Engineer: How does an antibody grip a face of beta strands where acidic side chains lie among tyrosines and small hydrophobic patches? The target is a Rhodobacterales protein containing a transferrin-binding protein B C-lobe/N-lobe beta barrel domain.

Target sequence: MNFIKTLIAGTGLFAVAACGGSNSGSDEFVVSSGVLEEVELPSGDDYAELPSVLKGLVNEFKDLNELNVATVTVPSGSADYSGVLGFGVDDDAYLSGDLAMTANFDDLTFNGTYSNITGQSDEGEALTVIGSVPVATTIRNNGDKVTFDGAAVGDVTLAGAAYRFDANIDGAFGGTDGEVALAQVSGNIYDYAEQEYEEIDGLAMLEQD

Starting Fv: VH: EVQLQQSGAELVKPGASVKLSCTASGFKKKRLYLHWVKQRPEQGLEWIGRINLYNGNTKYDPKFQGKATITADTSSNSAYLQLSSLTSEDTAVYYCSRGLGNVALDYWGQGTLVTVSA VL: DIQMTQSPSSLSASLGGKVTITCKASQDIYNQLAWYQHKPGKGPRLLIHYATILQPGIPSRFSGSGSGRDYSFSISNLEPEDIATYYCLQSLLNWTFGGGTKLEIK

Co-folded model of the target and the binder:
Amino acid sequence: MNFIKTLIAGTGLFAVAACGGSNSGSDEFVVSSGVLEEVELPSGDDYAELPSVLKGLVNEFKDLNELNVATVTVPSGSADYSGVLGFGVDDDAYLSGDLAMTANFDDLTFNGTYSNITGQSDEGEALTVIGSVPVATTIRNNGDKVTFDGAAVGDVTLAGAAYRFDANIDGAFGGTDGEVALAQVSGNIYDYAEQEYEEIDGLAMLEQD
Amino acid sequence: EVQLQQSGAELVKPGASVKLSCTASGFKKKRLYLHWVKQRPEQGLEWIGRINLYNGNTKYDPKFQGKATITADTSSNSAYLQLSSLTSEDTAVYYCSRGLGNVALDYWGQGTLVTVSA
Amino acid sequence: DIQMTQSPSSLSASLGGKVTITCKASQDIYNQLAWYQHKPGKGPRLLIHYATILQPGIPSRFSGSGSGRDYSFSISNLEPEDIATYYCLQSLLNWTFGGGTKLEIK
């Protein structure tokens, strides 16, 4: 928290009026609370070791999370979203790919496909990834946020071996009308041949088309 | 190597609350989901919800929202299930279990019997 | 929520025989399904995950199959230790157990 984003570069004590009912006498800059709270992002050495595409994801995710308000009213109708999901597999590999999803706010579903997945080892060697993964989530109204949670599950070939993605998706919509969707990704990738799993940790971000 | 030790049986009165515990040992991983499952006498299994022991994030079956509260204490590797406003419908064995990602519940505690009796 | 319809609710079979239990999901669950054995006084035991993958240490006379919405679990060469209640569990959305199947061996 000691690097609370200075939203006005070079402005002294953040001369933004304290807005709202108690705003008398404050010129403090008001920072939006963001879409997701208490998100821990890689920093320092953990960030430095990420491949470029995942560094970009972390940076853009942070910006989207901080620059948007949480969506508090479930929109109506449906909308298409496009974005990126990127994650690490323990400390051994990094993967990223495209998300294409459709929210049906009347049915409270946010479903789609994770595809065009590329990977690299922790040493930067390219890993061939073949396959796409369905994504299924449920939209919920949490009283003060419109959230979604569910799974990205399916089989892929990774470096010639069969694996199963089995990821948890836990996220929320941002913007007044749900213009963005941000999520934390956890769970595992399962190695069918070894009958073992490795834990995953990642982020997803989408914007309405 | 994972063990899940649950707290002992409870005999409680209607309208009271009870808090059950589940302590995990033998874990090396930071991301651990603990799940709670209910079984009423001669009934099937019902999933109540889960908690990420590391960050406290929870998920509930809608049927248990307002009835069940799942919490965690990361310093003791423990999860808790609190049941409020107890009725005879809450008399059951409550299991804790470890989630293996989204795959399954691969380690189970011994179960805790809760009896709600006037 | 995804509904799981498990059939039959009970069945009786002879030692050495074969039984099959089914679970039908209300939507496609992409093989995100597990099978459990539950005996009185013990916690449930995971037998099969990802619809078809046998857990280490589980005898090969247990098997699972299916895809989409329709899944089956079979026990061949039935033994007395197989007396139990069996459950499917979907873990795609808001984890849901099937209603269970009580197996008796006559």

Analyst: It has to find polar partners for the charges it buries while covering the greasy surfaces. Every structure and outcome here is a model's prediction, and none is a measurement. H: and L: mark the antibody's heavy and light chains, each numbered sequentially, and residues without a prefix belong to the target.

Engineer: What does H:K29N + H:N102V + L:Q32H do?

Analyst: The modelled interface deteriorates sharply, leaving no reliable pose. In the baseline, H:Lys29 lies against Tyr197, H:Asn102 in CDR-H3 hydrogen-bonds to Asp166, Asn168 and the Ala167 backbone, and L:Gln32 bonds to Arg164 and Asp166. Valine's side chain cannot hydrogen-bond, so disrupting this network is a plausible cause.

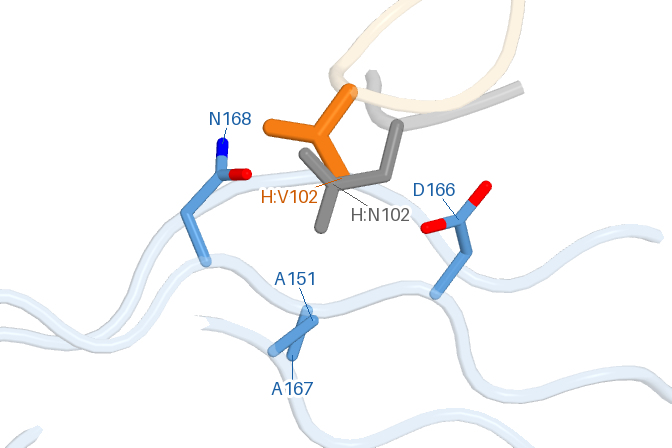
H:N102V, overlaid on the earlier pose near Asp166, Ala167 and Asn168, with the old side chain gray, the new one orange and target residues blue. In every panel, a dashed line is a polar contact in that particular model; the text counts only contacts that most of the models share.

Engineer: And H:K29W + H:L100Y + L:L93K?

Analyst: It deteriorates badly, and the binder cannot be placed with confidence. H:Lys29 and H:Leu100 both rest on Tyr197, so enlarging both may crowd it. L:Leu93 only grazes the target.

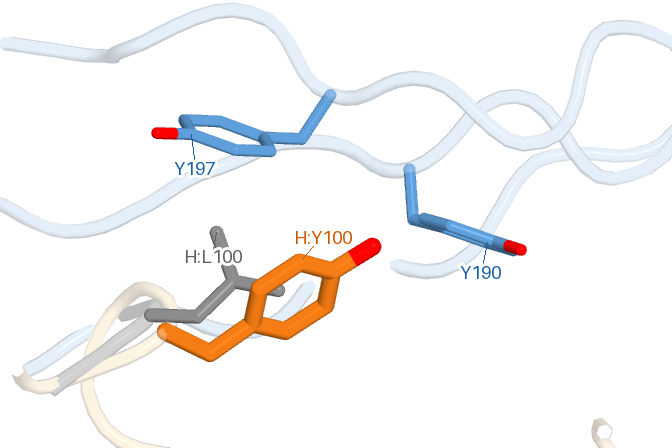
H:L100Y, overlaid on the earlier pose beside Tyr190 and Tyr197.

Engineer: What about H:K30R + L:Y50E + L:L93S?

Analyst: A large deterioration follows, with no dependable pose. H:Lys30 and L:Leu93 make marginal contacts, but L:Tyr50 covers Arg164, Asp166 and Tyr190 and hydrogen-bonds to Asp166. Replacing that ring with a carboxylate is the likeliest problem.

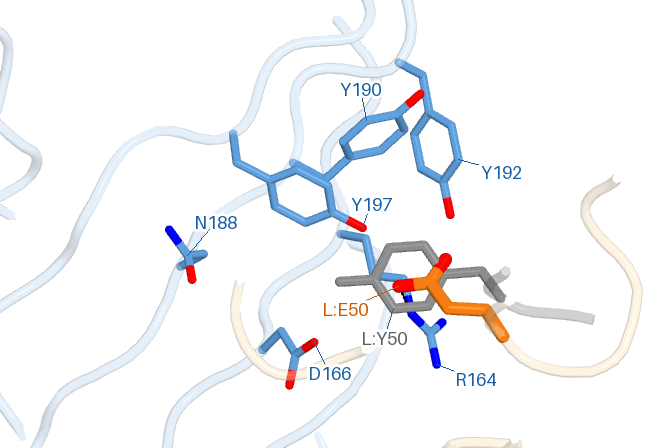
L:Y50E among Arg164, Asp166 and Tyr190.

Engineer: How does H:K30G + L:Y30D fare?

Analyst: The modelled interface deteriorates steeply, and its geometry becomes uncertain. L:Tyr30 in CDR-L1 sits on Pro134 and Val153, a hydrophobic patch that probably suits a small, charged aspartate poorly. Glycine may also loosen CDR-H1.

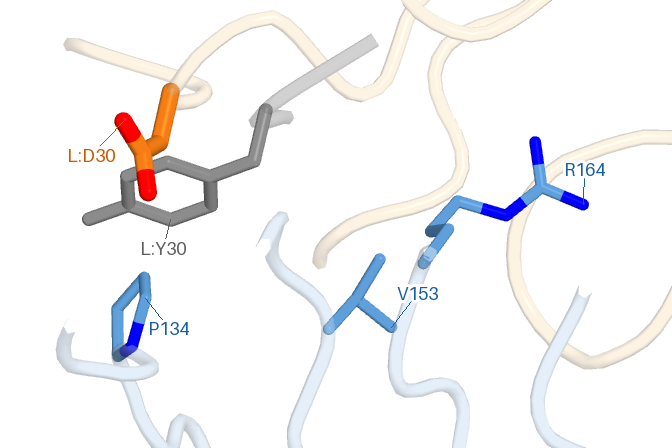
L:Y30D beside Pro134, Val153 and Arg164.

Engineer: What happens with H:N102K + L:L54V?

Analyst: The deterioration is severe, and no trustworthy pose emerges. L:Leu54 merely brushes Gln195, so suspicion falls on H:Lys102. Its charge complements Asp166, but a single amine may not replace asparagine's several hydrogen bonds.

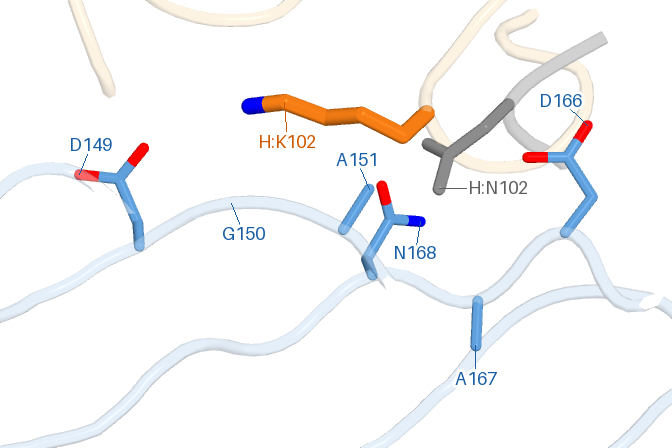
H:N102K near Asp166, Ala167 and Asn168.

Engineer: And H:R31K + H:L100F?

Analyst: The modelled interface improves, making this the baseline. The pose shifts, and H:Lys31 stays against Glu199, trading arginine's salt bridge with Asp201 for a hydrogen bond to Asn2. H:Phe100 reaches Tyr190 as well as Tyr197. A broader ring plausibly suits those tyrosines, though either mutation could be responsible.

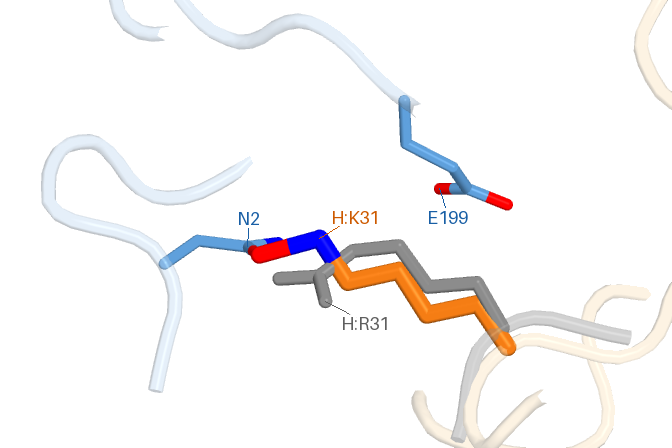
H:R31K near Asn2 and Glu199, with the old binder overlaid on the new pose.

Engineer: What comes of L:N31Y + L:H49M?

Analyst: A heavy deterioration. L:Tyr31 skims Arg164 just as asparagine does. At framework position L:49, methionine still touches Tyr190 but loses histidine's hydrogen bond to it, and H:Lys31 lets go of Asn2. Packing alone may be insufficient at L:49.

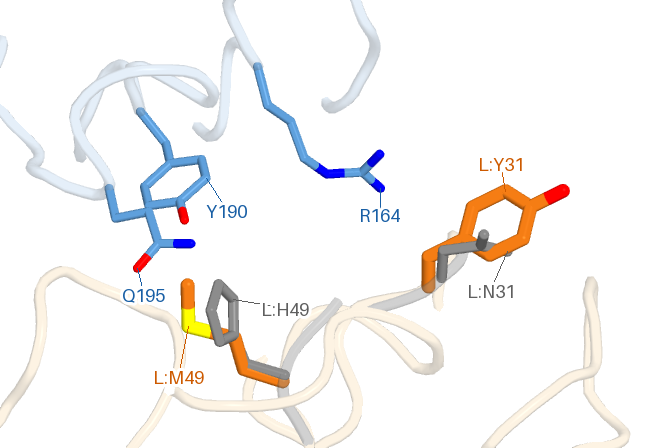
L:H49M and L:N31Y near Arg164, Tyr190 and Gln195.

Engineer: How about H:F100L + L:N31D + L:N94L?

Analyst: The modelled interface deteriorates greatly. H:Leu100 keeps Tyr197 but loses Tyr190, and H:Lys29 loses a hydrogen bond to the Tyr197 backbone. The new light-chain residues only graze Arg164 and Arg140. This fits a preference for phenylalanine at H:100 without isolating it.

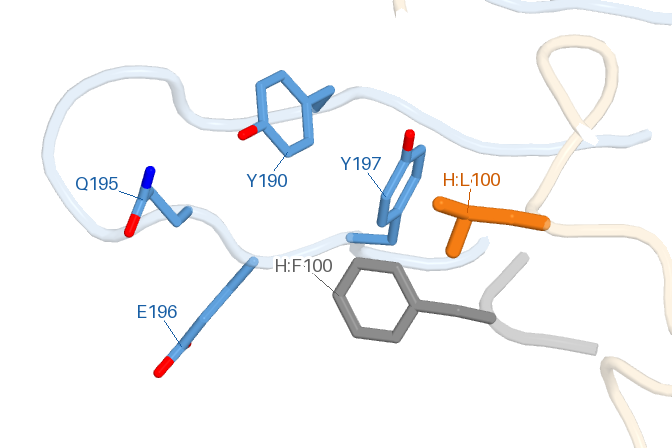
H:F100L beside Tyr190 and Tyr197.

Engineer: And H:V103P + L:Q32L + L:L54F?

Analyst: It deteriorates drastically, with no credible placement. H:Val103 and L:Leu54 hardly engage the target, whereas L:Gln32 bonds to both Arg164 and Asp166, which leucine's side chain cannot do. Proline could also distort CDR-H3.

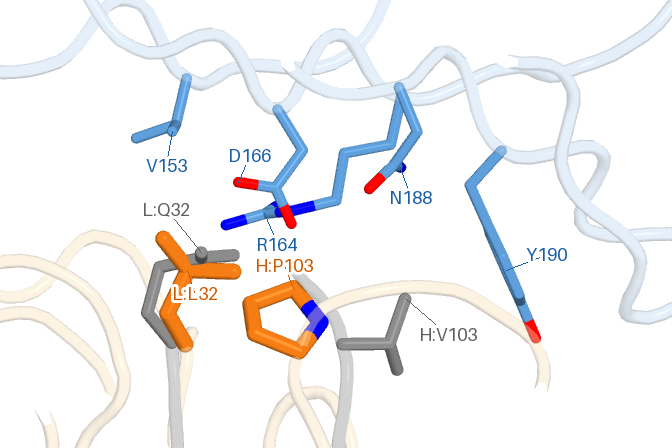
L:Q32L and H:V103P, overlaid on the earlier pose near Val153, Arg164 and Asp166.

Engineer: What does H:R50I + H:Y54A give?

Analyst: A large deterioration, which the direct contacts hardly explain. H:Arg50 only brushes Asn168, and H:Tyr54 and both replacements lack persistent contacts. L:Leu93 gains Ala136 while H:Lys31 loses Asn2 and Glu199, hinting at an indirect effect.

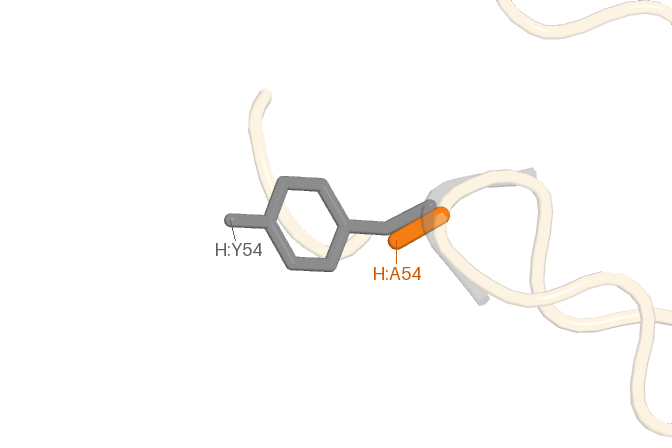
H:Y54A, with the old binder overlaid on the new pose and no target residue close enough to draw.

Engineer: What about H:N52Y + H:V103D + L:I53L?

Analyst: This improves the modelled interface and becomes the baseline. In a shifted pose, H:Tyr52 gains contact with Ser186, and L:Leu53 spans Tyr190 and Tyr192, where isoleucine meets only Tyr192. H:Asp103 hydrogen-bonds to Tyr197 but sits near the like-charged Asp166. Together, the gains apparently outweigh that repulsion and two lost contacts, H:Phe100 with Tyr190 and H:Lys31 with Asn2.

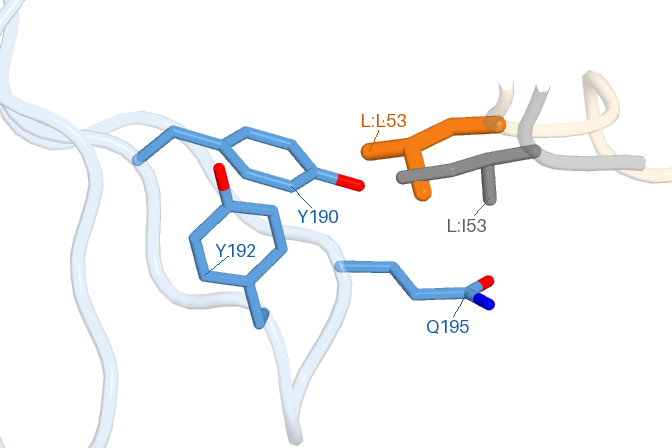
L:I53L beside Tyr190, Tyr192 and Gln195.

Engineer: How does H:K30R + H:N102F do?

Analyst: The modelled interface deteriorates substantially. Neither residue at H:30 holds a contact. H:Phe102 lies against Arg164, Asp166 and Tyr190, giving up asparagine's hydrogen bonds to Asp166, Asn168 and Asn188. The pose moves, and H:Tyr33 and H:Arg50 also release Asn168. New salt bridges from CDR-H1 to Glu196 and Asp90 seemingly cannot compensate.

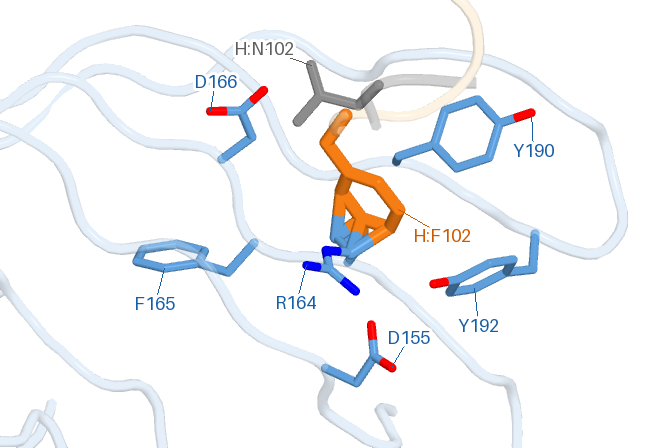
H:N102F near Arg164, Asp166 and Tyr190, with the old binder overlaid on the new pose.

Engineer: And H:K29N + H:F100Y + H:N102G?

Analyst: Here the deterioration is large, and the pose shifts. H:Asn29 bonds to Glu196 instead of the Tyr197 backbone. H:Tyr100 and H:Gly102 make backbone hydrogen bonds to Tyr197, but the ring packing at H:100 and the side-chain bonds to Asp166 and Asn168 vanish. Losing those anchors probably matters.

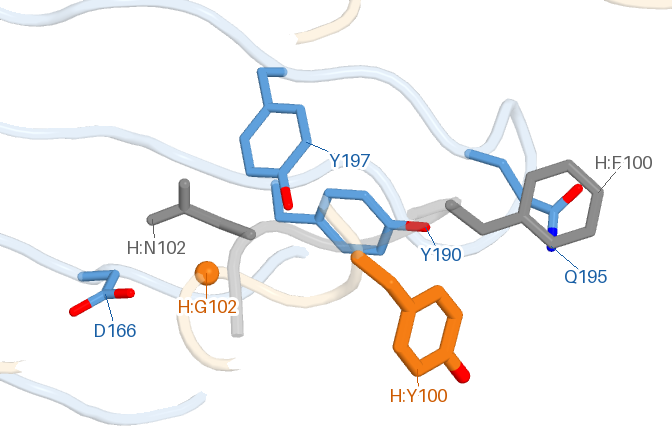
H:N102G and H:F100Y near Asp166, Tyr190 and Tyr197, with the old binder overlaid on the new pose.

Engineer: What follows from H:Y52T + H:K59H + H:N102R?

Analyst: The modelled interface improves, and all three carry forward. H:Thr52 gives up the Ser186 contact. H:His59 replaces a salt bridge to Asp149 with packing there and a hydrogen bond to Asp170. H:Arg102 keeps the bonds to Asn168 and Asn188, lies along Asp166, Ala167 and Asn168, and forms a salt bridge with Asp166. Unlike lysine, arginine combines charge with a broad fan of donors, which may explain its fit, although the lysine round has a different baseline.

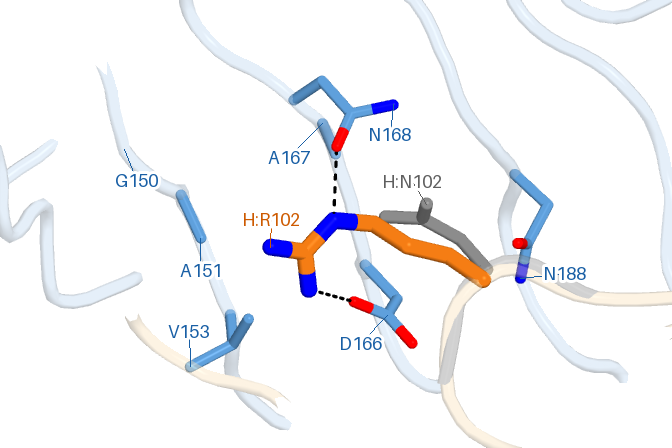
H:N102R beside Asp166, Ala167, Asn168 and Asn188.

Engineer: How about H:Y54F + H:D103H + L:Y30P?

Analyst: It deteriorates sharply, leaving the pose unresolved. H:Tyr54 has no lasting contact to lose. Histidine removes the repulsion with Asp166 but may upset H:Asp103's bond to Tyr197. Proline strips the ring from Pro134 and Val153 and could disturb L:Tyr30's backbone bond to Arg164.

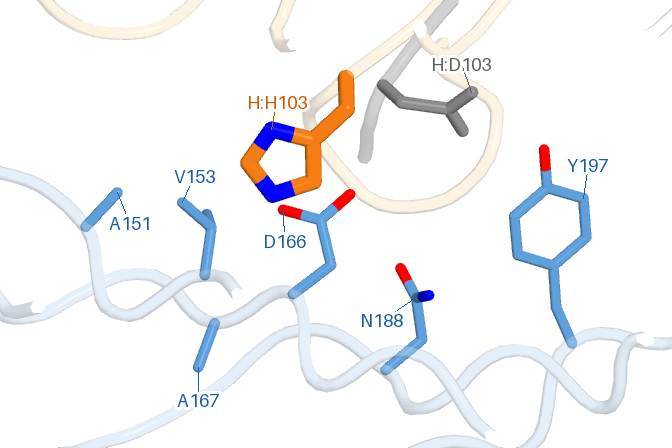
H:D103H, overlaid on the earlier pose near Asp166, Asn188 and Tyr197.

Engineer: And H:H59K + H:R102N?

Analyst: The modelled interface deteriorates, though less severely. H:Lys59 forms salt bridges with Asp149 and Asp170, but H:Asn102 lacks arginine's salt bridge, longer contact surface and bond to Asn188. L:Leu92 also loses Ala136. Since H:Thr52 remains, this supports H:His59 and H:Arg102 as a pair, without separating them.

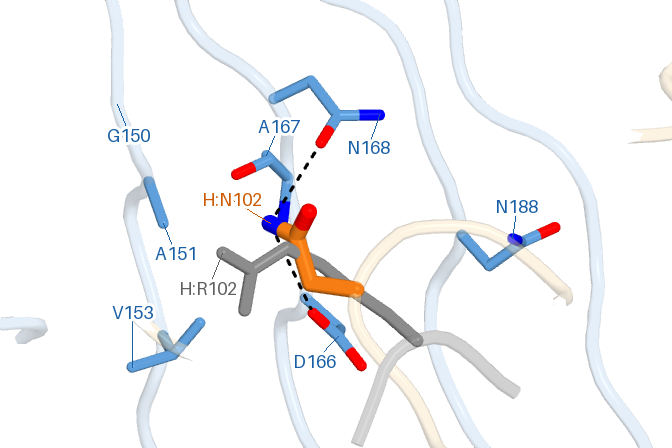
H:R102N beside Asp166, Ala167, Asn168 and Asn188.

Engineer: Which design comes out best?

Analyst: The one carrying H:R31K + H:N52T + H:K59H + H:L100F + H:N102R + H:V103D + L:I53L. Its modelled interface improves greatly on the start and is predicted with confidence.

Final Fv: VH: EVQLQQSGAELVKPGASVKLSCTASGFKKKKLYLHWVKQRPEQGLEWIGRITLYNGNTHYDPKFQGKATITADTSSNSAYLQLSSLTSEDTAVYYCSRGFGRDALDYWGQGTLVTVSA VL: DIQMTQSPSSLSASLGGKVTITCKASQDIYNQLAWYQHKPGKGPRLLIHYATLLQPGIPSRFSGSGSGRDYSFSISNLEPEDIATYYCLQSLLNWTFGGGTKLEIK

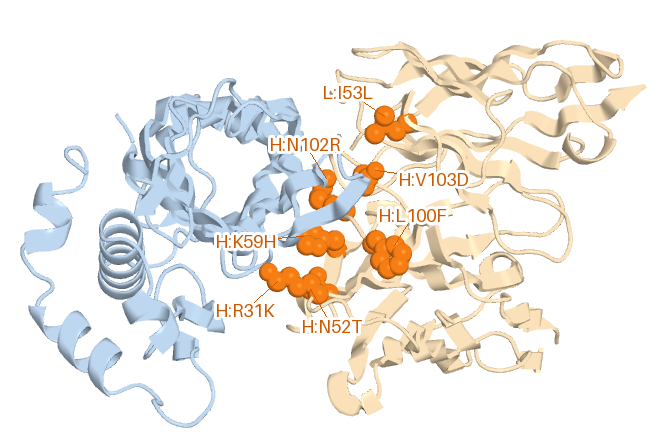
The whole final complex, with the target pale blue, the binder pale orange and side chains that differ from the start as orange spheres.

Engineer: So what does this target want?

Analyst: The predictions favor hydrogen-bond donors around Asp166 and Asn168, supplied by H:Arg102, L:Gln32, L:Tyr50 and H:Arg50. Around that center they favor rings and leucines: L:Tyr30 and L:Leu92 on Val153, L:His49 and L:Leu53 on Tyr190, and H:Phe100 on Tyr197. H:Asp103 and L:His49 also hydrogen-bond to Tyr197. At the acidic edges, H:Lys31 meets Glu199 and Asp201, and H:His59 meets Asp149 and Asp170.

They disfavor nonpolar residues or glycine at H:102, losing the amide at L:32, and removing the rings at L:30 or L:50. Extra salt bridges alone do not guarantee improvement. Because every round combines mutations, these preferences for individual positions remain inferences.